# Editing a nanobody against a Haloprofundus DUF7344 protein

The nanobody covered a mostly helical surface of a DUF7344 domain-containing protein from Haloprofundus, together with a neighbouring loop and the C-terminal tail. This surface mixes hydrophobic side chains with acidic and basic ones.

Target sequence: MTHDDTRTTEAIPPRVQLNGVFVTLASTTRRWLLLDLIERSPREERTVSEELAAVWGVDRGRVQTQLRHVHLPKLVAAGYVQWDETTGEIRRGPALSEVEPVLQLLDDNADSLPGRWP

Starting nanobody: QVQLQESGGGLVQAGGSLRLSCAASGNTSSIYKYGWYRQAPGKEREFVAGIRGDDIDYADSVKGRFTISRDNAKNTVYLQMNSLKPEDTAVYYCAAITSRRLRAYWGQGTQVTVSS

Predicted structure:
Amino acid sequence: MTHDDTRTTEAIPPRVQLNGVFVTLASTTRRWLLLDLIERSPREERTVSEELAAVWGVDRGRVQTQLRHVHLPKLVAAGYVQWDETTGEIRRGPALSEVEPVLQLLDDNADSLPGRWP
Amino acid sequence: QVQLQESGGGLVQAGGSLRLSCAASGNTSSIYKYGWYRQAPGKEREFVAGIRGDDIDYADSVKGRFTISRDNAKNTVYLQMNSLKPEDTAVYYCAAITSRRLRAYWGQGTQVTVSS
Repeated sequence: MTHDDTRTTEAIPPRVQLNGVFVTLASTTRRWLLLDLIERSPREERTVSEELAAVWGVDRGRVQTQLRHVHLPKLVAAGYVQWDETTGEIRRGPALSEVEPVLQLLDDNADSLPGRWP
Repeated sequence: QVQLQESGGGLVQAGGSLRLSCAASGNTSSIYKYGWYRQAPGKEREFVAGIRGDDIDYADSVKGRFTISRDNAKNTVYLQMNSLKPEDTAVYYCAAITSRRLRAYWGQGTQVTVSS
């Protein structure tokens, strides 16, 4: 009698996926980039790094280092972004549609969020 | 949508002065900061000066020589460039960052050439 075991079993798989979404979104840079890719895909890595540097008033080379070594690898692993490291092309990934409703909900309610959105 | 148009570039001798203008149009009320950037041949684009409300910042290489200012009534930002040097030769770009989504917009650039 195996079908009743799933009703009372402790497995909580949907929370693992949602937790992963929030972990990936726990960066202003990653939220900024995903919002940008929803509207303007593909993007060039050099141009993205120039704009991020302009937005935050920091050195472009430092931004590019963080983008290549921290942010893009995380976004690729989540399936939200496709990144050609050779050409520098950044595109929407196959899972971006899964996170887009969360980003849109936050964007639509930006005035209720702490600090500056994104 | 925001559009930016730079003007005021040209050829000038070392020690001279130029004043660049950047006229913004479109949804200009959404702009929360402006900046000037420059790109010399074979180099990457670099920050020159920025203005956000009352906060003004300059690259070390231009501090004391360049002054950024704005005219909110005309939606125009300026870069007064004094004591120009040959290393200031570049295409100068205006940038605007919107308060929503922090979206960046760029002008087409204006050439500044400083002859020795």

Numbering is sequential along each chain, rather than following an antibody scheme. All structures and outcomes here were computed, so treat them as plausible predictions that no experiment has checked. Each mutant was built on and compared with the best design so far, called the reference.

## 1. L102F

Binder L102, in CDR3, packed against target V55, W56, R116 and P118, and its backbone hydrogen-bonded to target W32. According to the prediction, L102F made the binder worse at holding the target. Phenylalanine kept the same partners, so the contacts don't explain the loss, though the ring may have fitted less comfortably.

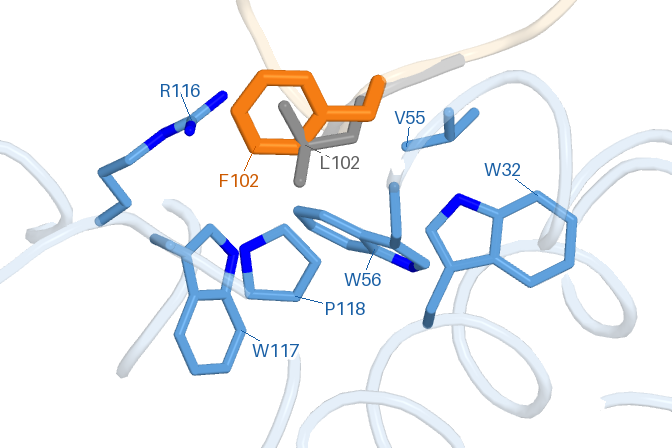
L102F near target W32, V55, W56, R116 and P118, with the old side chain gray, the new one orange and the target blue. In every panel, a dashed line is a polar contact in that particular model; only those that persist from model to model count as bonds in the text.

## 2. R52E/I97V

Binder R52, in CDR2, sat near the like-charged target R116, while I97 in CDR3 rested on target A54 and V55. On this prediction, the pair would make binding stronger, and it became the reference. E52 formed a salt bridge with R116, and valine kept the isoleucine's partners. Turning repulsion into attraction probably helped, but neither edit was tested alone.

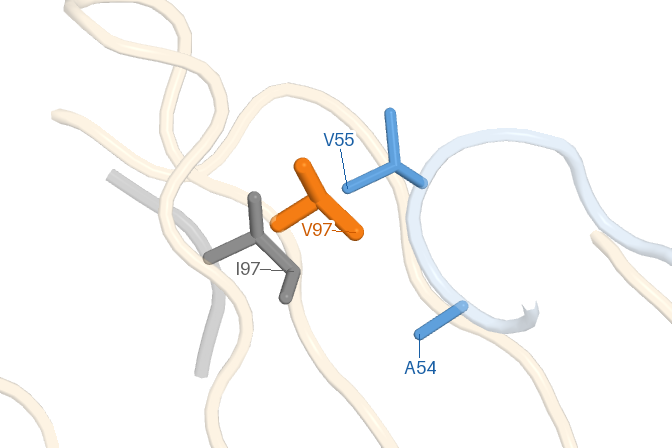
I97V beside target A54 and V55.

## 3. Y32A/V97I/R101K

Binder Y32, in CDR1, lay against target R116, and V97 against A54 and V55. In CDR3, R101 formed salt bridges with target E39 and D107, touched L35, and made backbone hydrogen bonds to W32 and W117. These edits were expected to weaken the complex.

A32 made no steady contact, and I97 kept the same neighbours. K101 retained the salt bridges but lost L35 and W117. Lost packing at 32 or 101 could have been responsible.

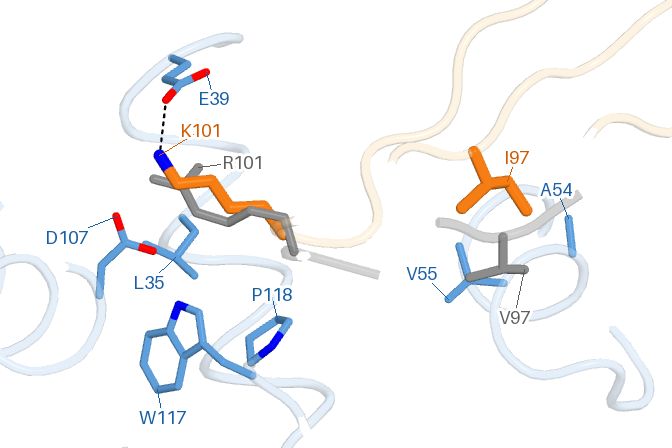
R101K and V97I with target L35, E39, A54, V55 and D107.

## 4. L102G

In the reference, binder L102 nestled against target V55, R116 and P118. The model had L102G holding the target far less well. Only the backbone bond to target W32 survived at this position. Glycine probably left the hydrophobic patch uncovered and made the loop floppier.

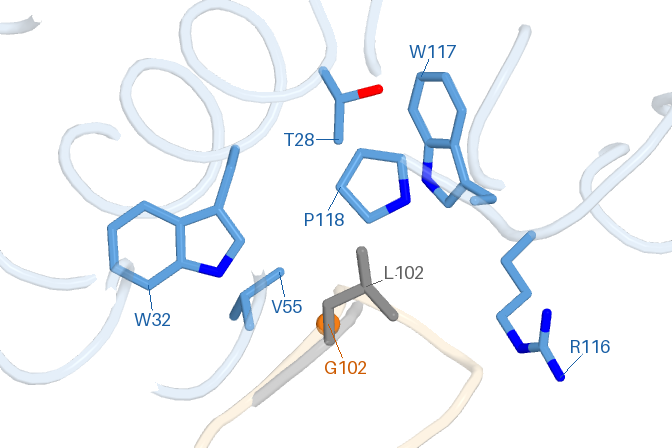
L102G among target W32, V55, R116 and P118.

## 5. R100I

Binder R100, in CDR3, made a salt bridge with target D107 and a hydrogen bond to its backbone. With R100I, predicted binding was about the same, and the reference stayed. Isoleucine had no steady partner, so those interactions looked dispensable, perhaps because binder R101 also paired with D107.

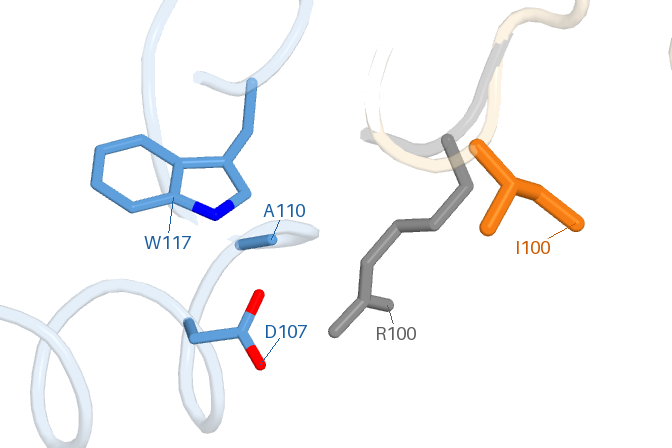
R100I near target D107, A110 and W117.

## 6. Y32F/E52R/V97I

Binder Y32 and E52 both engaged target R116, by packing and by a salt bridge, while V97 touched A54 and V55. The combination was expected to weaken the complex. Neither F32 nor R52 held a steady contact, and I97 kept only V55. This undid mutant 2, so the result fitted a preference for E52 with V97, although Y32F may also have contributed.

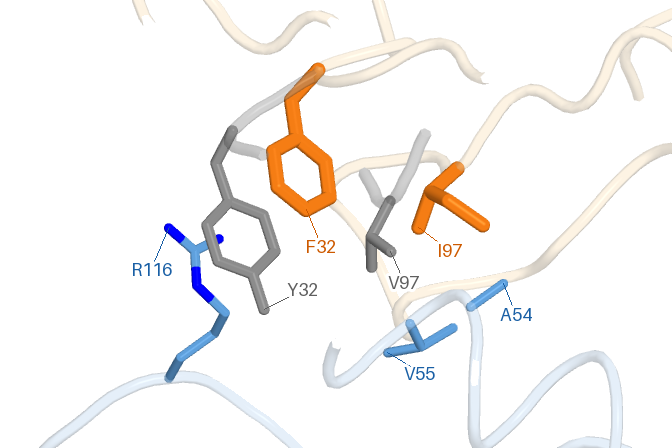
V97I and Y32F near target A54, V55 and R116.

## 7. I56T/L102G

Binder I56, in CDR2, had no steady target contact, whereas L102 covered target V55, R116 and P118. According to the prediction, this pair made the binder much worse at holding the target. T56 also stayed clear, and G102 lost the side-chain packing. Given mutant 4, the glycine was probably explanation enough.

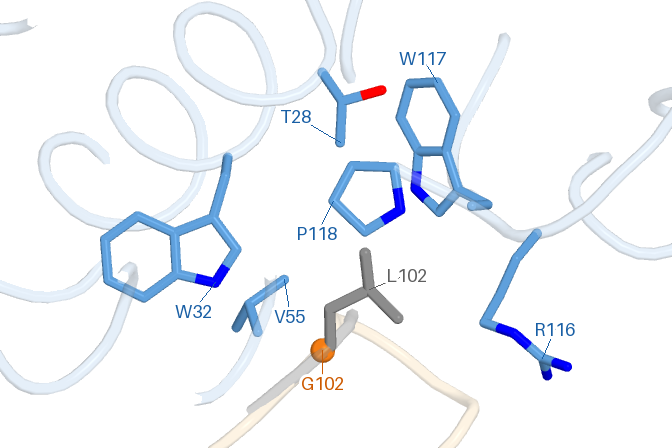
L102G beside target W32, V55, R116 and P118.

## 8. Y32S/A95M/R100K

Binder Y32 leaned on target R116, A95 at the base of CDR3 grazed A54, and R100 paired with D107. On this prediction, the edits would make binding stronger, and they were carried forward.

S32 had no steady contact, M95 still only grazed A54, and K100 merely brushed D107, none of which explains the gain. Elsewhere, binder framework residues E44 and R45 settled against target R46 and E50, so a small adjustment in fit may have helped.

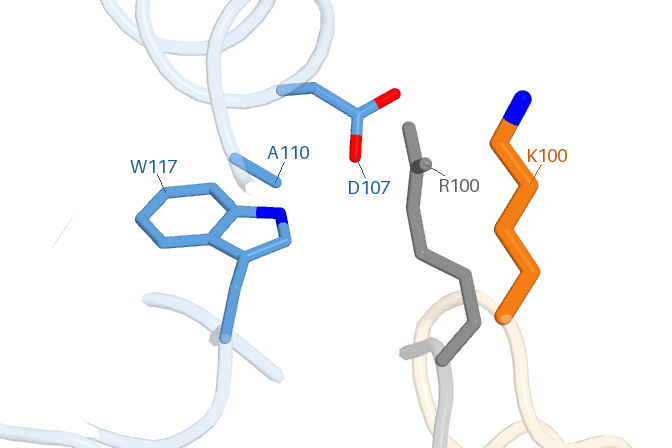
R100K near target D107, A110 and W117.

## 9. L102G/R103N/Y105L

Binder L102 covered target V55, W56, R116 and P118. Its CDR3 neighbour R103 formed salt bridges with target D36 and E39, bonded to the L35 backbone and lay against the like-charged R40, which binder Y105 brushed. This set was expected to weaken the complex greatly.

G102 kept just its backbone bond, N103 only skimmed E39, and L105 had no steady partner. Losing the salt bridges may have hurt, but L102G had already been very costly alone.

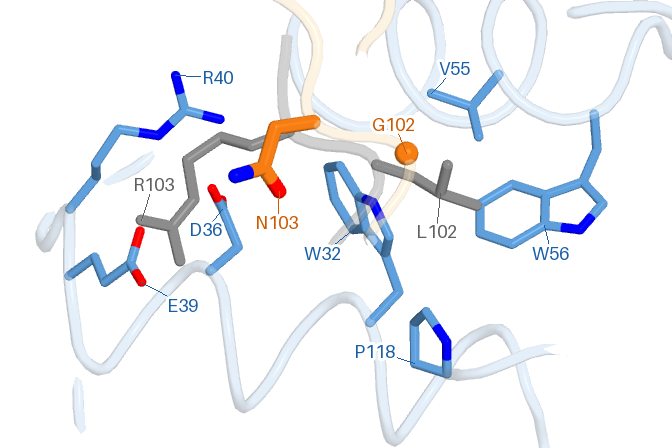
L102G and R103N with target D36, E39, R40, V55, W56 and P118.

## 10. S32Y

Binder S32 had no steady contact with the target. According to the prediction, restoring tyrosine made the binder better at holding the target, and this became the reference.

Y32 only brushed target V55, while framework W106 gained packing on target E50. The ring may have helped indirectly by supporting the binder's loops. This also suggested that the gain in mutant 8 came from A95M, R100K or both.

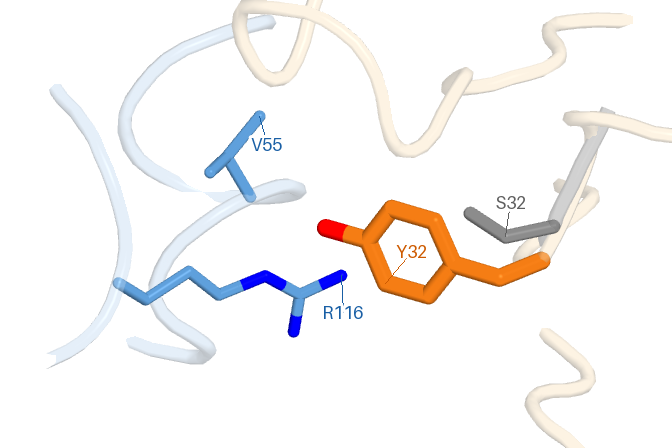
S32Y near target V55 and R116.

## 11. K33F/R101P/L102I

Binder K33, in CDR1, hydrogen-bonded to the backbone of target A54 and V55. R101 paired with target E39 and D107, and L102 sat on its hydrophobic patch. On this prediction, the edits would make binding far weaker.

F33 packed on A54, but its ring could not replace the hydrogen bonds, and P101 had no steady contact. I102 touched target W32, V55 and P118 but lost W56 and R116. Any of these losses could have mattered.

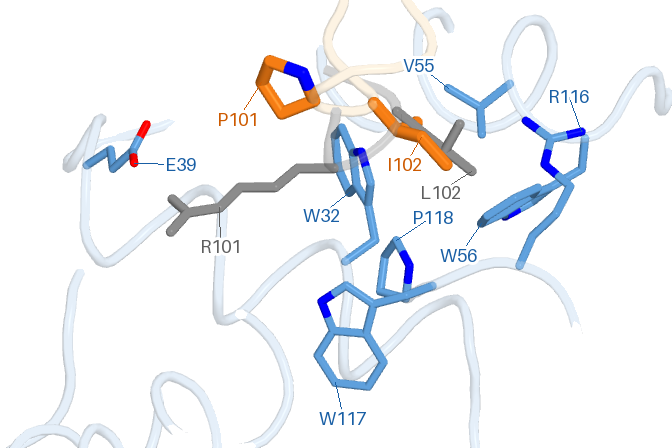
L102I and R101P with target W32, E39, V55, W56, R116 and P118.

## 12. Y32H/R101Q/L102P

Binder Y32 brushed target V55, R101 bridged E39 and D107, and L102 packed on V55, W56, R116 and P118. A much weaker complex was expected from these edits.

H32 had no steady partner, Q101 offered a hydrogen bond to D107 in place of the salt bridges, and P102 lost R116. The missing charge and a proline-constrained loop were both plausible causes.

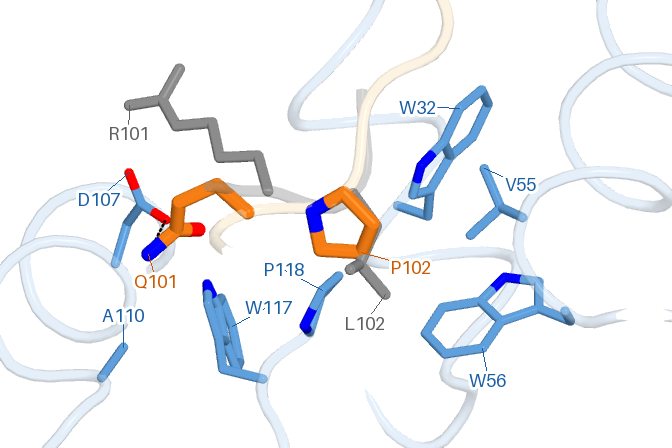
L102P and R101Q with target W32, V55, W56, D107 and P118.

## 13. L102E

Binder L102 lay among target V55, W56 and P118, with the positive R116 alongside. The model had L102E holding the target far less well. Glutamate formed a salt bridge with R116 and a backbone bond to W117, but lost W56 and P118, and the binder shifted position. The new bridge probably could not pay for putting a charge on a largely hydrophobic patch.

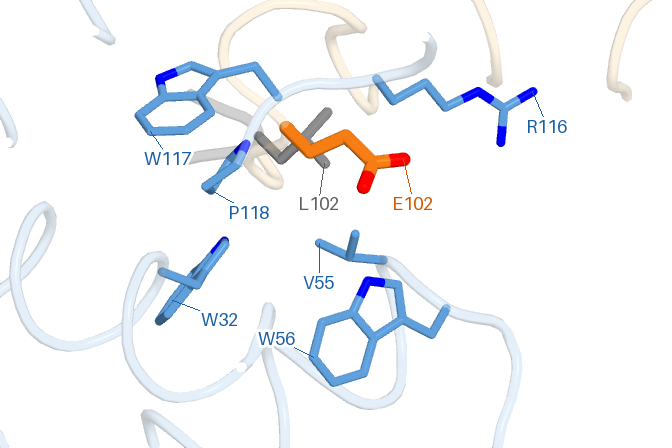
L102E among target V55, W56, R116, W117 and P118.

## 14. Y32I/K33R/V97G

All three binder positions met target V55: Y32 lightly, V97 by packing, and K33 through backbone-directed hydrogen bonds that also reached A54. Predicted binding became far weaker with these edits.

I32 only grazed target R116, R33 kept the A54 bond and touched G57 but lost V55, and G97 hardly reached V55. A looser hold around V55 was a likely cause, though no edit was isolated.

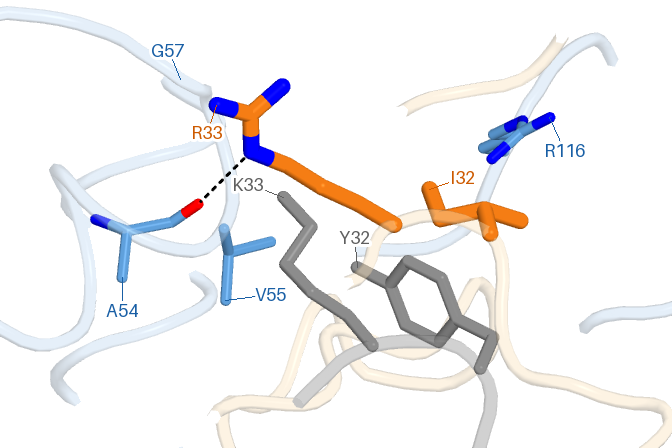
K33R and Y32I near target A54, V55, G57 and R116.

## 15. K33T/R103F

Binder K33 bonded to the backbone of target A54 and V55, and R103 paired with D36 and E39. The two edits were expected to weaken the complex. T33 made no steady contact, while F103 packed on target W32, L35, D36 and E39. That packing apparently did not make up for the polar interactions lost at the two positions.

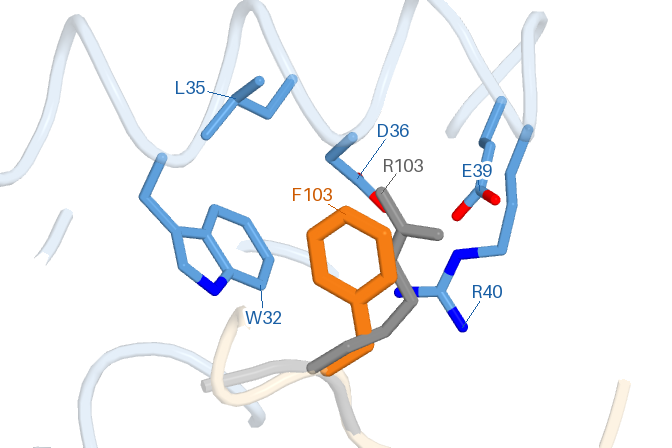
R103F with target W32, L35, D36, E39 and R40.

## 16. R103H

Binder R103 reached the acidic target D36 and E39 despite sitting beside R40. According to the prediction, R103H made the binder worse at holding the target. Histidine packed on target W32, L35 and D36 and bonded to the D36 backbone, but formed no salt bridge. A shorter, mostly neutral side chain probably suited this acidic spot less well.

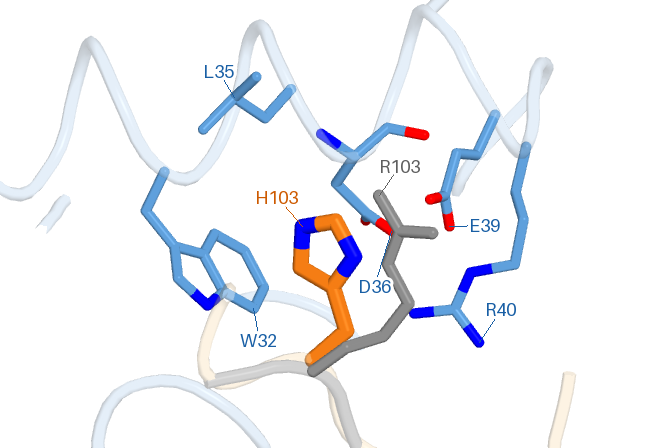
R103H with target W32, L35, D36, E39 and R40.

## What this target wants from a binder

The best design was mutant 10, carrying R52E/A95M/I97V/R100K relative to the start. It was predicted to bind far better than the starting nanobody, with a confidently modelled interface.

Final sequence: QVQLQESGGGLVQAGGSLRLSCAASGNTSSIYKYGWYRQAPGKEREFVAGIEGDDIDYADSVKGRFTISRDNAKNTVYLQMNSLKPEDTAVYYCMAVTSKRLRAYWGQGTQVTVSS

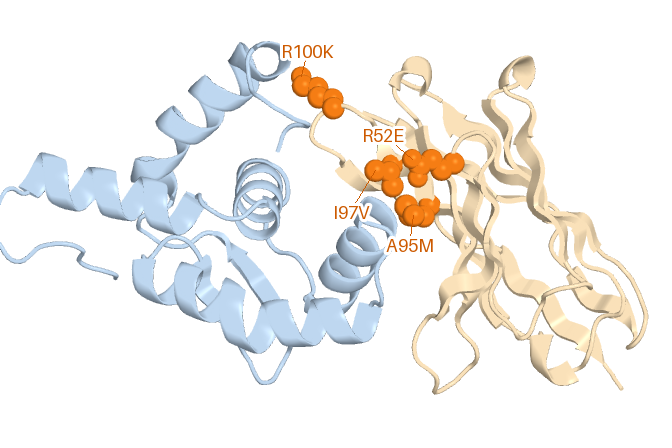
The whole final complex, with the target pale blue, the binder pale orange and side chains that differ from the start as orange spheres.

The predictions favored a CDR3 with leucine at 102, covering target V55, W56, R116 and P118, flanked by arginines. R103 faced target D36 and E39, and R101 faced E39 and D107, though 101 was only ever changed alongside other positions.

Around target A54 and V55, they favored binder K33 for backbone hydrogen bonds, V97 for packing, and tyrosine over serine at 32. E52 came in with V97, and M95 with K100, so their individual contributions remained unresolved, and the E52 salt bridge was absent from the final model. Position 100 tolerated losing its charge. The unedited framework also carried part of the interface, with E44 pairing with target R46, R45 with E50, and W106 resting on E50 and E51.

The predictions argued most clearly against glycine or glutamate at 102, and less strongly against phenylalanine there or histidine at 103. Every mutant that replaced K33, R101 or R103 also fared worse in the model, even when it gained new packing.